# Substitutions in a minibinder against a DUF1877 protein

The target is a DUF1877 domain-containing protein from Actinomycetes.

Target sequence: MLMGMIWVGYRRDDLTARQILEDPEQLDELLDSDDDENSVDIDKAWHALHWLLNDNGHPTDDSLSETIFGGESIGEDLGYGPGRLLPADRVRAVARALGQIELNSLRTRMDARAMESAEIYPMIWDEDDVFDSYLAPAYDRLRRFYTAAAAANQAVIQTIC

Starting minibinder: SLREVLKKALGENPTRAQKRSKKKVLRKVENGEKVSEQELRRQFIDLPEENLQLVIKKVKELQ

In silico complex, binder last:
């Protein structure tokens, strides 16, 4: 029985992000709003994108490893760990690293059998056309989000809930 | 209505993820965008099949 968990990123200047770090109740208010103009929702694609960016031959790139799971913990567990704050300097590094990734390289790393064997949530990776219809659009939203955050010198709050 | 069917399918205490999925599906249908059965299954992966079928049926009727 699979739990539905989605990844949402929120971009904020460092000062605002630090206030949330120091007062986690503010994160709860953020999570309860779903029309934030400075956010990105990559749905249930987060585990697969993390796998494709990191576990398939890129184990030591700290910037890519921080794209989905990075930064300092905020408050208590939301379901798949606490929210996390990635400061603006690390956000810029992530944006640069993502800018060097060609989408086709992610497509060629796609291996539905390996991903199902590794239990990559939510275990839908044998569906026809799942990379082009689901993962690629989510990656594009994520990359654009990090590009915008980096250009504005912003931190990113990462949540899965 | 689709909103009423979704409310019934999700119950009284939907998760944050379920609330977001509901909004995504409502927004697409309101905008005339097609929502496939495959997408509905992804959006509502944690619903009992009985409840999911209510949503699938209603969305197909509207498209």
């Amino acid at each position: 029985m699979l739990m539905g968990m989605i990844w949402v990123g929120y971009r904020r200047d460092d000062l605002t992000a630090r206030q949330i770090l120091e007062d986690p109740e503010q994160l709860d208010e953020l999570l309860d709003s779903d029309d934030d103009e400075n956010s990105v929702d990559i749905d249930k694609a987060w585990h697969a994108l993390h796998w494709l960016l990191n576990d398939n031959g890129h184990p030591t790139d700290d910037s890519l490893s921080e794209t989905i799971f990075g930064g300092e913990s905020i408050g208590e567990d939301l379901g798949y760990g606490p929210g996390r704050l990635l400061p603006a300097d690390r956000v810029r590094a992530v944006a640069r690293a993502l800018g060097q990734i060609e989408l086709n390289s992610l497509r060629t790393r796609m291996d539905a059998r390996a991903m199902e064997s590794a239990e990559i949530y939510p275990m839908i990776w044998d569906e026809d056309d799942v990379f082009d219809s689901y993962l690629a659009p989510a990656y594009d939203r994520l990359r654009r989000f990090y590009t915008a955050a980096a250009a504005a010198n912003q931190a990113v709050i990462q949540t899965i809930c | 209505s689709l909103r009423e069917v979704l409310k019934k399918a999700l119950g009284e205490n939907p998760t944050r993820a379920q609330k977001r999925s509901k909004k995504k599906v409502l927004r697409k249908v309101e905008n005339g965008e097609k929502v496939s059965e495959q997408e509905l299954r992804r959006q509502f992966i944690d619903l009992p099949e009985e409840n999911l079928q209510l949503v699938i049926k209603k969305v197909k009727e509207l498209q």

All structures and binding outcomes here are computed predictions, not measurements.

## Arg42 to Glu and Ile45 to Val

In the binder's third helix, Arg42 forms a salt bridge with target Glu127, lies against Ile124 and Tyr134, and hydrogen-bonds through its backbone to Lys44. Binder Ile45, in a loop, touches target Lys44 and Pro122. What happens to binding if they become Glu and Val, respectively?

Prediction: Binding gets much weaker, and the starting sequence remains the working design. No reliable complex emerges. Repulsion from target Glu127 is plausible, but either substitution could contribute.

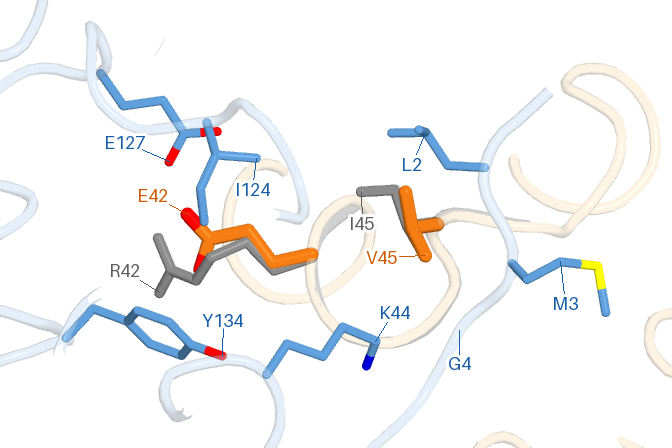
Arg42 to Glu and Ile45 to Val, overlaid on the earlier pose near target Lys44 and Glu127, with old side chains gray, new ones orange and target residues blue. Only one of the repeated predictions is pictured each time, with dashes for its possible hydrogen bonds; the discussion ignores those that don't recur across predictions.

## Ala17 to Ser

Ala17, in the binder's second helix, rests against target Ile6. Is Ser here harmful or helpful?

Prediction: Helpful, apparently, and Ser17 joins the working design. It keeps the Ile6 contact and hydrogen-bonds to the backbone of target Gly4. A hydroxyl probably adds this bond without demanding much room.

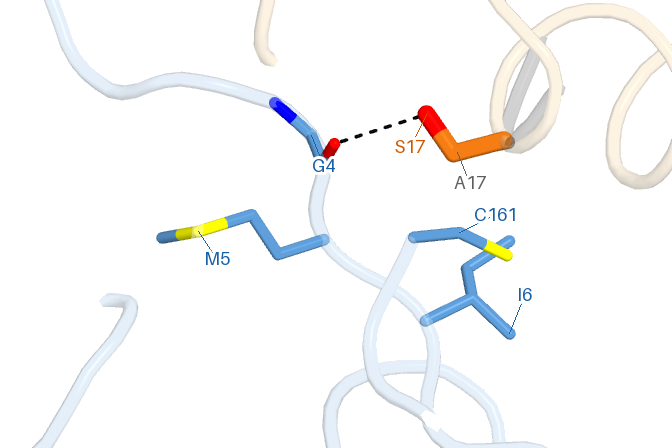
Ala17 to Ser beside target Gly4 and Ile6.

## Gln38 to Arg and Leu47 to Val

Gln38, in the binder's third helix, touches target Glu127, while the binder's loop residue Leu47 has no lasting partner. Should we prioritize a mutant with Arg38 and Val47?

Prediction: Yes; expected binding rises, and both substitutions are carried forward. Arg38 still touches Glu127 and hydrogen-bonds to the backbone of target Asp128, while Val47 grazes target Met1. Positive charge may suit this acidic patch, though the two effects cannot be separated.

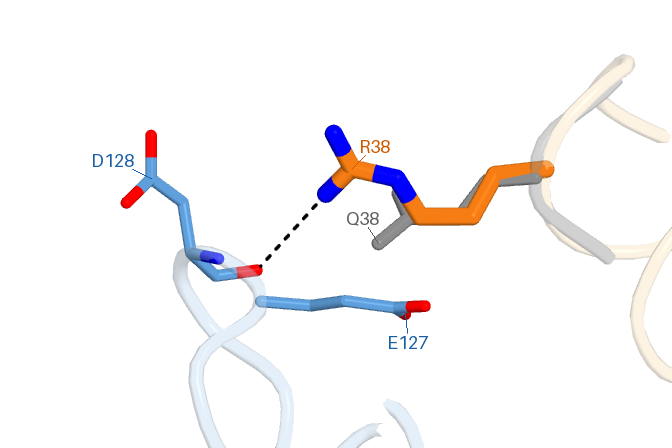
Gln38 to Arg beside target Glu127 and Asp128.

## Ser17 to Leu and Arg20 to Trp

Binder Ser17 contacts target Gly4 and Ile6. One helical turn along, Arg20 lies against target Ile6, Val8 and Asp34, hydrogen-bonds to Tyr10 and pairs with Asp41. How do Leu17 and Trp20 affect affinity?

Prediction: Affinity decreases sharply, so neither is kept. The mutant finds no dependable placement, perhaps because bulky hydrophobic groups replace closely fitted polar ones.

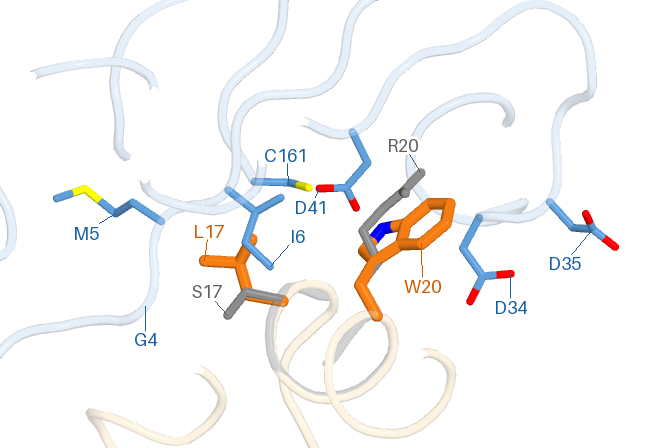
Ser17 to Leu and Arg20 to Trp, overlaid on the earlier pose near target Gly4, Ile6 and Asp41.

## Lys24 to Tyr and Ile45 to Val

Lys24, in the binder's second helix, forms salt bridges with target Asp41 and Asp43. Binder Ile45 now touches target Leu2, Lys44 and Pro122. Is a mutant with Tyr24 and Val45 predicted to bind more strongly?

Prediction: No, it appears to bind far more weakly and is dropped. Tyr24 has no stable partner, and Val45 loses Leu2. The binder shifts, its Arg16 leaving target Asp28, Leu31 and Asp32 for Ile6. Losing lysine's charge may loosen the helix's anchoring.

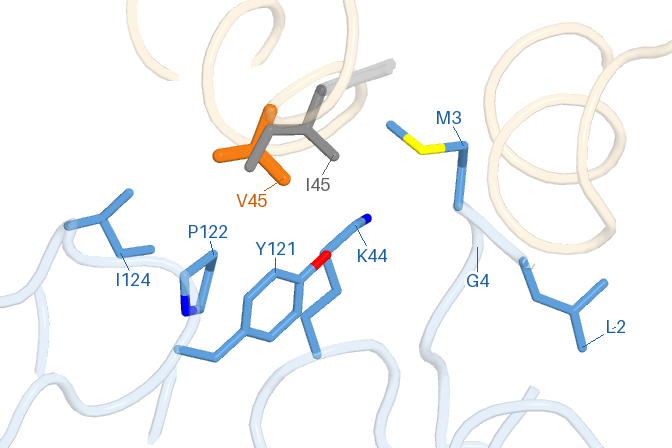
Ile45 to Val near target Leu2, Lys44 and Pro122.

## Ile45 to Val

Binder Ile45 sits against target Leu2, Lys44 and Pro122. In which direction does Val alone shift affinity?

Prediction: Downward; affinity likely drops, and Ile45 stays. Val keeps Leu2 and Lys44 but loses Pro122. One carbon shorter, it seems unable to span the patch.

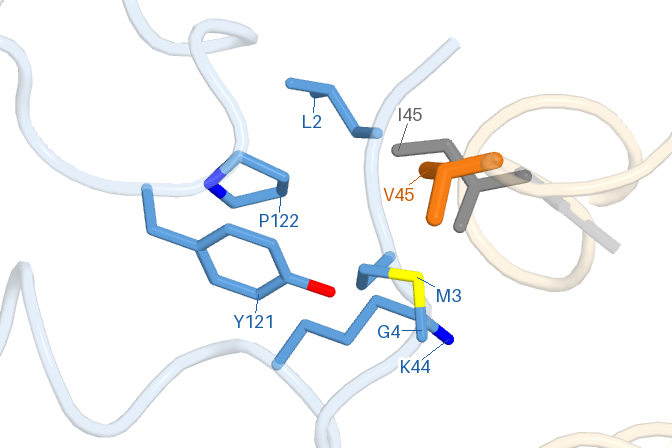
Ile45 to Val beside target Leu2, Lys44 and Pro122.

## Lys23 to His and Arg42 to Gln

Lys23, in the binder's second helix, pairs with target Asp34. Binder Arg42 contacts target Lys44, Ile124 and Tyr134. What happens to binding with His23 and Gln42?

Prediction: Binding gets much weaker, and the working design stands. No convincing complex forms. Removing positive charges probably hurts against this acidic surface, though neither substitution is tested alone.

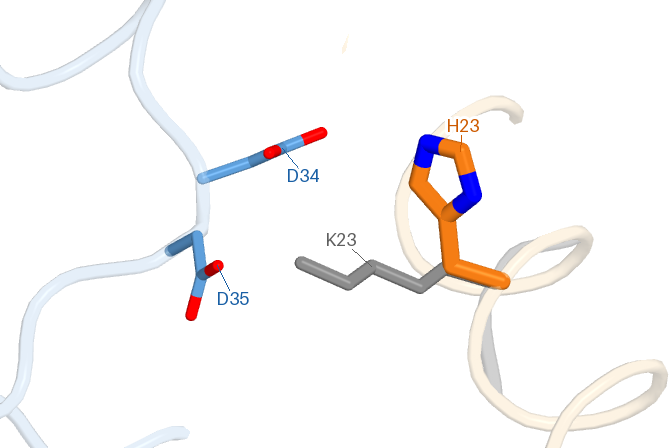
Lys23 to His, overlaid on the earlier pose near target Asp34 and Asp35.

## Arg16 to Trp and Arg20 to Ala

Arg16, in the binder's second helix, forms salt bridges with target Asp28 and Asp32 and touches Leu31 and Cys161. Binder Arg20 bonds to target Tyr10 and Asp41. Is introducing Trp16 and Ala20 harmful or helpful?

Prediction: Very harmful, apparently, so both arginines stay. The mutant cannot be placed reliably, plausibly because neither replacement can pair with the aspartates.

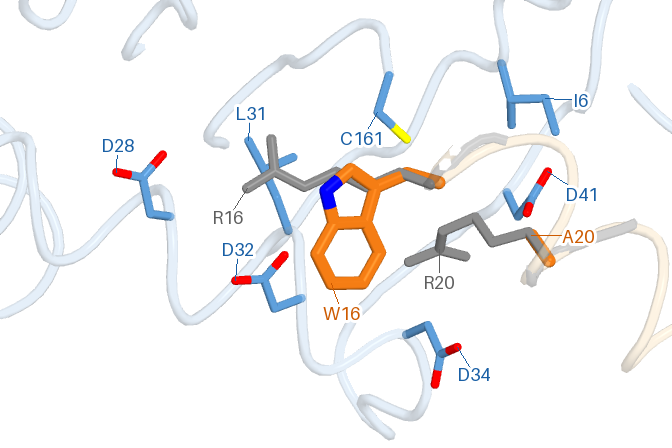
Arg16 to Trp and Arg20 to Ala, overlaid on the earlier pose near target Asp28, Asp32 and Asp41.

## Ser17 to Leu and Arg20 to Val

Binder Ser17 bonds to target Gly4, and binder Arg20 reaches across the target's strands to Tyr10 and Asp41. Should we prioritize Leu17 with Val20?

Prediction: No, set it aside; expected binding falls steeply. Its bound arrangement is uncertain. Leu has no hydroxyl and Val lacks arginine's reach and charge, so either could be responsible.

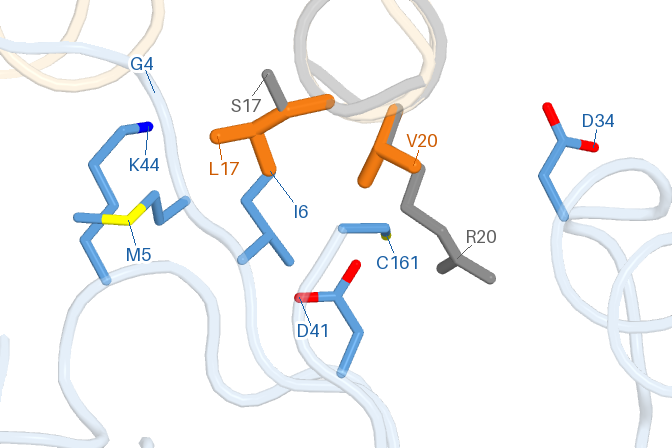
Ser17 to Leu and Arg20 to Val, overlaid on the earlier pose near target Gly4, Ile6 and Asp41.

## Arg16 to Lys and Val47 to Lys

Binder Arg16 pairs with target Asp28 and Asp32, while binder Val47 brushes target Met1. What effect does Lys at both positions have on affinity?

Prediction: Affinity decreases greatly, and neither is adopted. Lys16 retains target Leu31, Asp32 and Cys161 but loses Asp28; Lys47 finds no steady partner. Binder Ser17 gains hydrogen bonds, while binder Arg38, Ile45 and Asp46 lose contacts. Arginine's broader tip may bridge the aspartates better, but Lys47 could also disturb the loop.

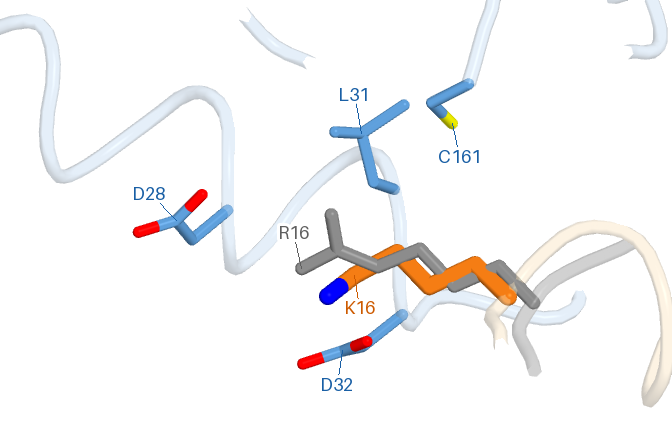
Arg16 to Lys near target Asp28, Leu31, Asp32 and Cys161.

## Arg20 to His

Binder Arg20 contacts target Ile6, Val8, Tyr10, Asp34 and Asp41. Is the His mutant predicted to bind more strongly?

Prediction: No, it appears much weaker and is discarded. His20 keeps only Ile6 and a hydrogen bond to Asp41. Binder Arg16 abandons its salt bridges for target Ile6, Val8 and Tyr10, and binder Ser17 loses its bond to target Gly4. The shorter side chain seems to unsettle its neighbors.

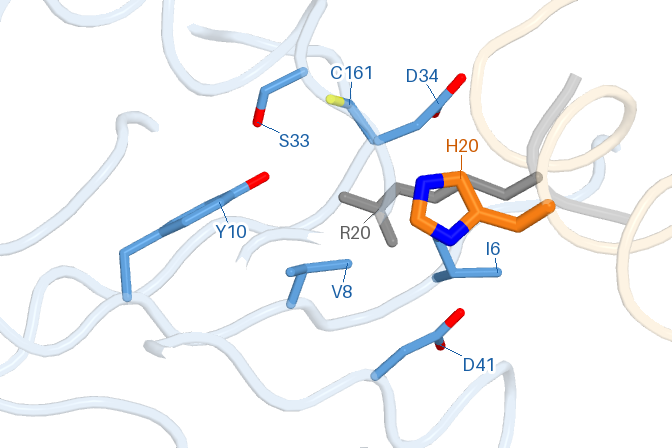
Arg20 to His among target Ile6, Val8, Tyr10 and Asp41.

## Ser17 to Trp and Arg42 to Met

Binder Ser17 sits against target Gly4 and Ile6, and binder Arg42 against target Ile124 and Tyr134. Which way do Trp17 and Met42 shift affinity?

Prediction: Downward, likely by a lot, leaving the working design unchanged. No trustworthy complex emerges. Trp may crowd the target's backbone, while Met removes a potentially useful charge.

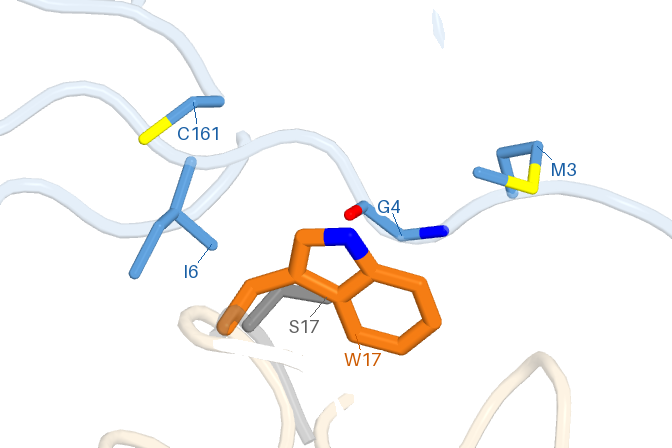
Ser17 to Trp near target Met3, Gly4 and Ile6.

## Ile45 to Trp

Binder Ile45 nestles among target Leu2, Lys44 and Pro122. What happens to binding if we go with Trp?

Prediction: Binding gets far weaker, so Ile45 remains. The mutant has no well-defined placement, suggesting that the large ring does not fit this patch.

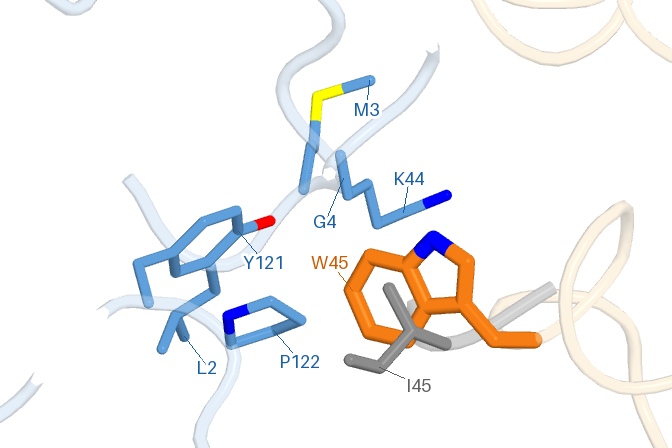
Ile45 to Trp near target Leu2, Lys44 and Pro122.

## Arg20 to Lys

Binder Arg20 combines packing on target Ile6, Val8 and Asp34 with bonds to Tyr10 and Asp41. Is Lys harmful or helpful?

Prediction: Harmful, apparently, and it is not kept. Lys20 touches only Val8. Positive charge alone seems insufficient without arginine's reach and flat, hydrogen-bonding tip.

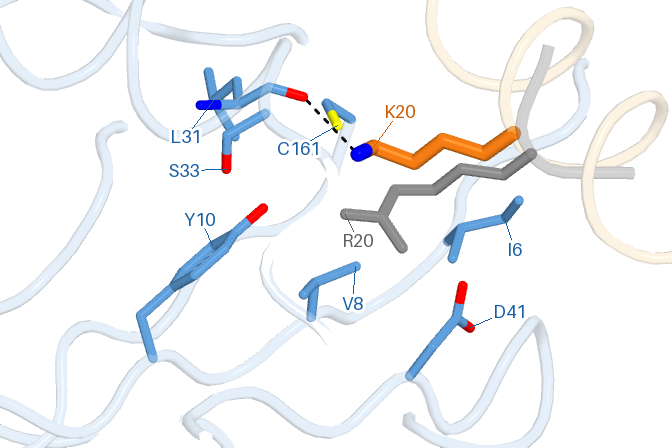
Arg20 to Lys near target Val8, Tyr10 and Asp41.

## Arg20 to Tyr

Binder Arg20 covers target Ile6 and Val8 while bonding to Tyr10 and Asp41. Should we prioritize Tyr here?

Prediction: No; expected binding falls, and Arg20 stays. Tyr20 preserves the Ile6, Val8 and Tyr10 contacts and hydrogen-bonds to the backbone of target Leu31. It loses target Asp34 and Asp41, and binder Arg38 leaves target Glu127. The new bond apparently cannot offset these losses.

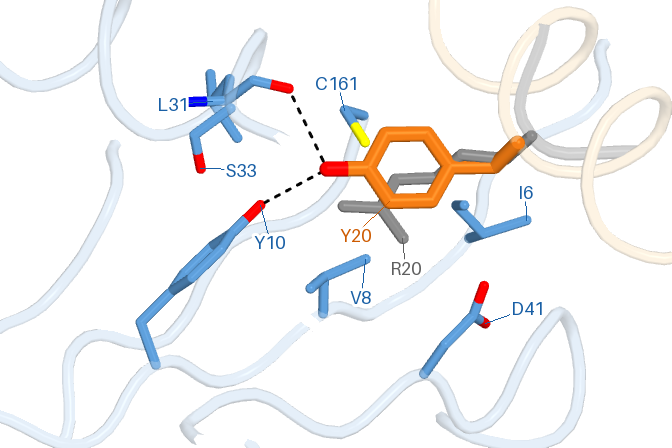
Arg20 to Tyr near target Tyr10, Leu31 and Asp41.

## Lys24 to His

Binder Lys24 pairs with target Asp41 and Asp43. How does His affect affinity?

Prediction: Affinity decreases sharply, so Lys24 is retained. His24 makes no lasting contact, probably being too short and mostly uncharged. Despite new contacts elsewhere, binder Arg16 loses target Asp28 and binder Arg20 its bond to target Tyr10.

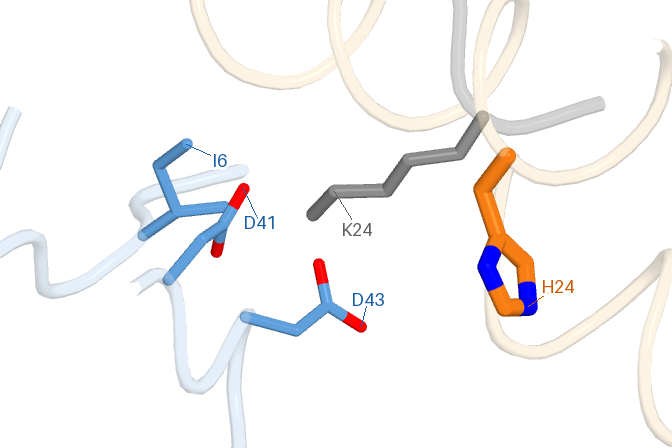
Lys24 to His near target Asp41 and Asp43.

## The final design and what the target wants

The best design carries Ala17 to Ser, Gln38 to Arg and Leu47 to Val, and is predicted to bind far better than the start, with a confidently modelled interface.

Final sequence: SLREVLKKALGENPTRSQKRSKKKVLRKVENGEKVSERELRRQFIDVPEENLQLVIKKVKELQ

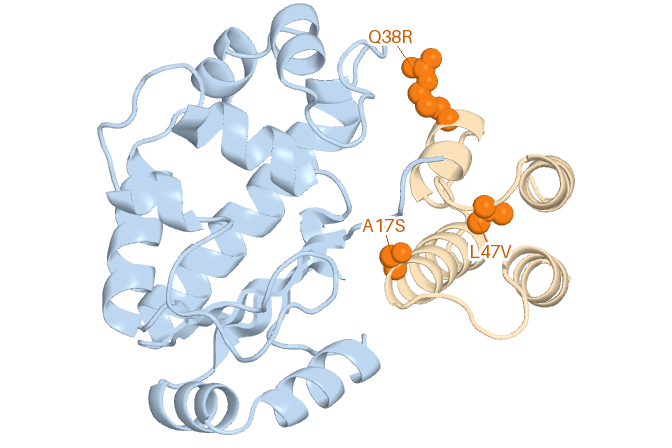
The final complex, with the target pale blue, the binder pale orange and side chains that differ from the start as orange spheres.

The predictions favor a positively charged second helix facing the target's aspartates: Arg16 for Asp28 and Asp32, Arg20 for Asp41, Lys23 for Asp34, and Lys24 for Asp41 and Asp43. Single substitutions support Lys24 and Arg20 most directly, the latter apparently supplying packing and hydrogen bonding as well as charge. Binder position 17 favors a small hydrogen-bonding Ser against the target's backbone.

Further along the binder, they favor Arg42 against target Ile124 and Tyr134, and Ile45 spanning target Leu2, Lys44 and Pro122. Binder Arg38, beside target Glu127 and Asp128, is supported only together with Val47. Binder Asp46 contacts target Met3 and Gly4 but is never varied.

The predictions argue against removing the interface's positive charges, treating Lys as interchangeable with Arg, or making position 45 smaller or bulkier. Large residues at position 17 also look unfavorable, although they appear only alongside other substitutions.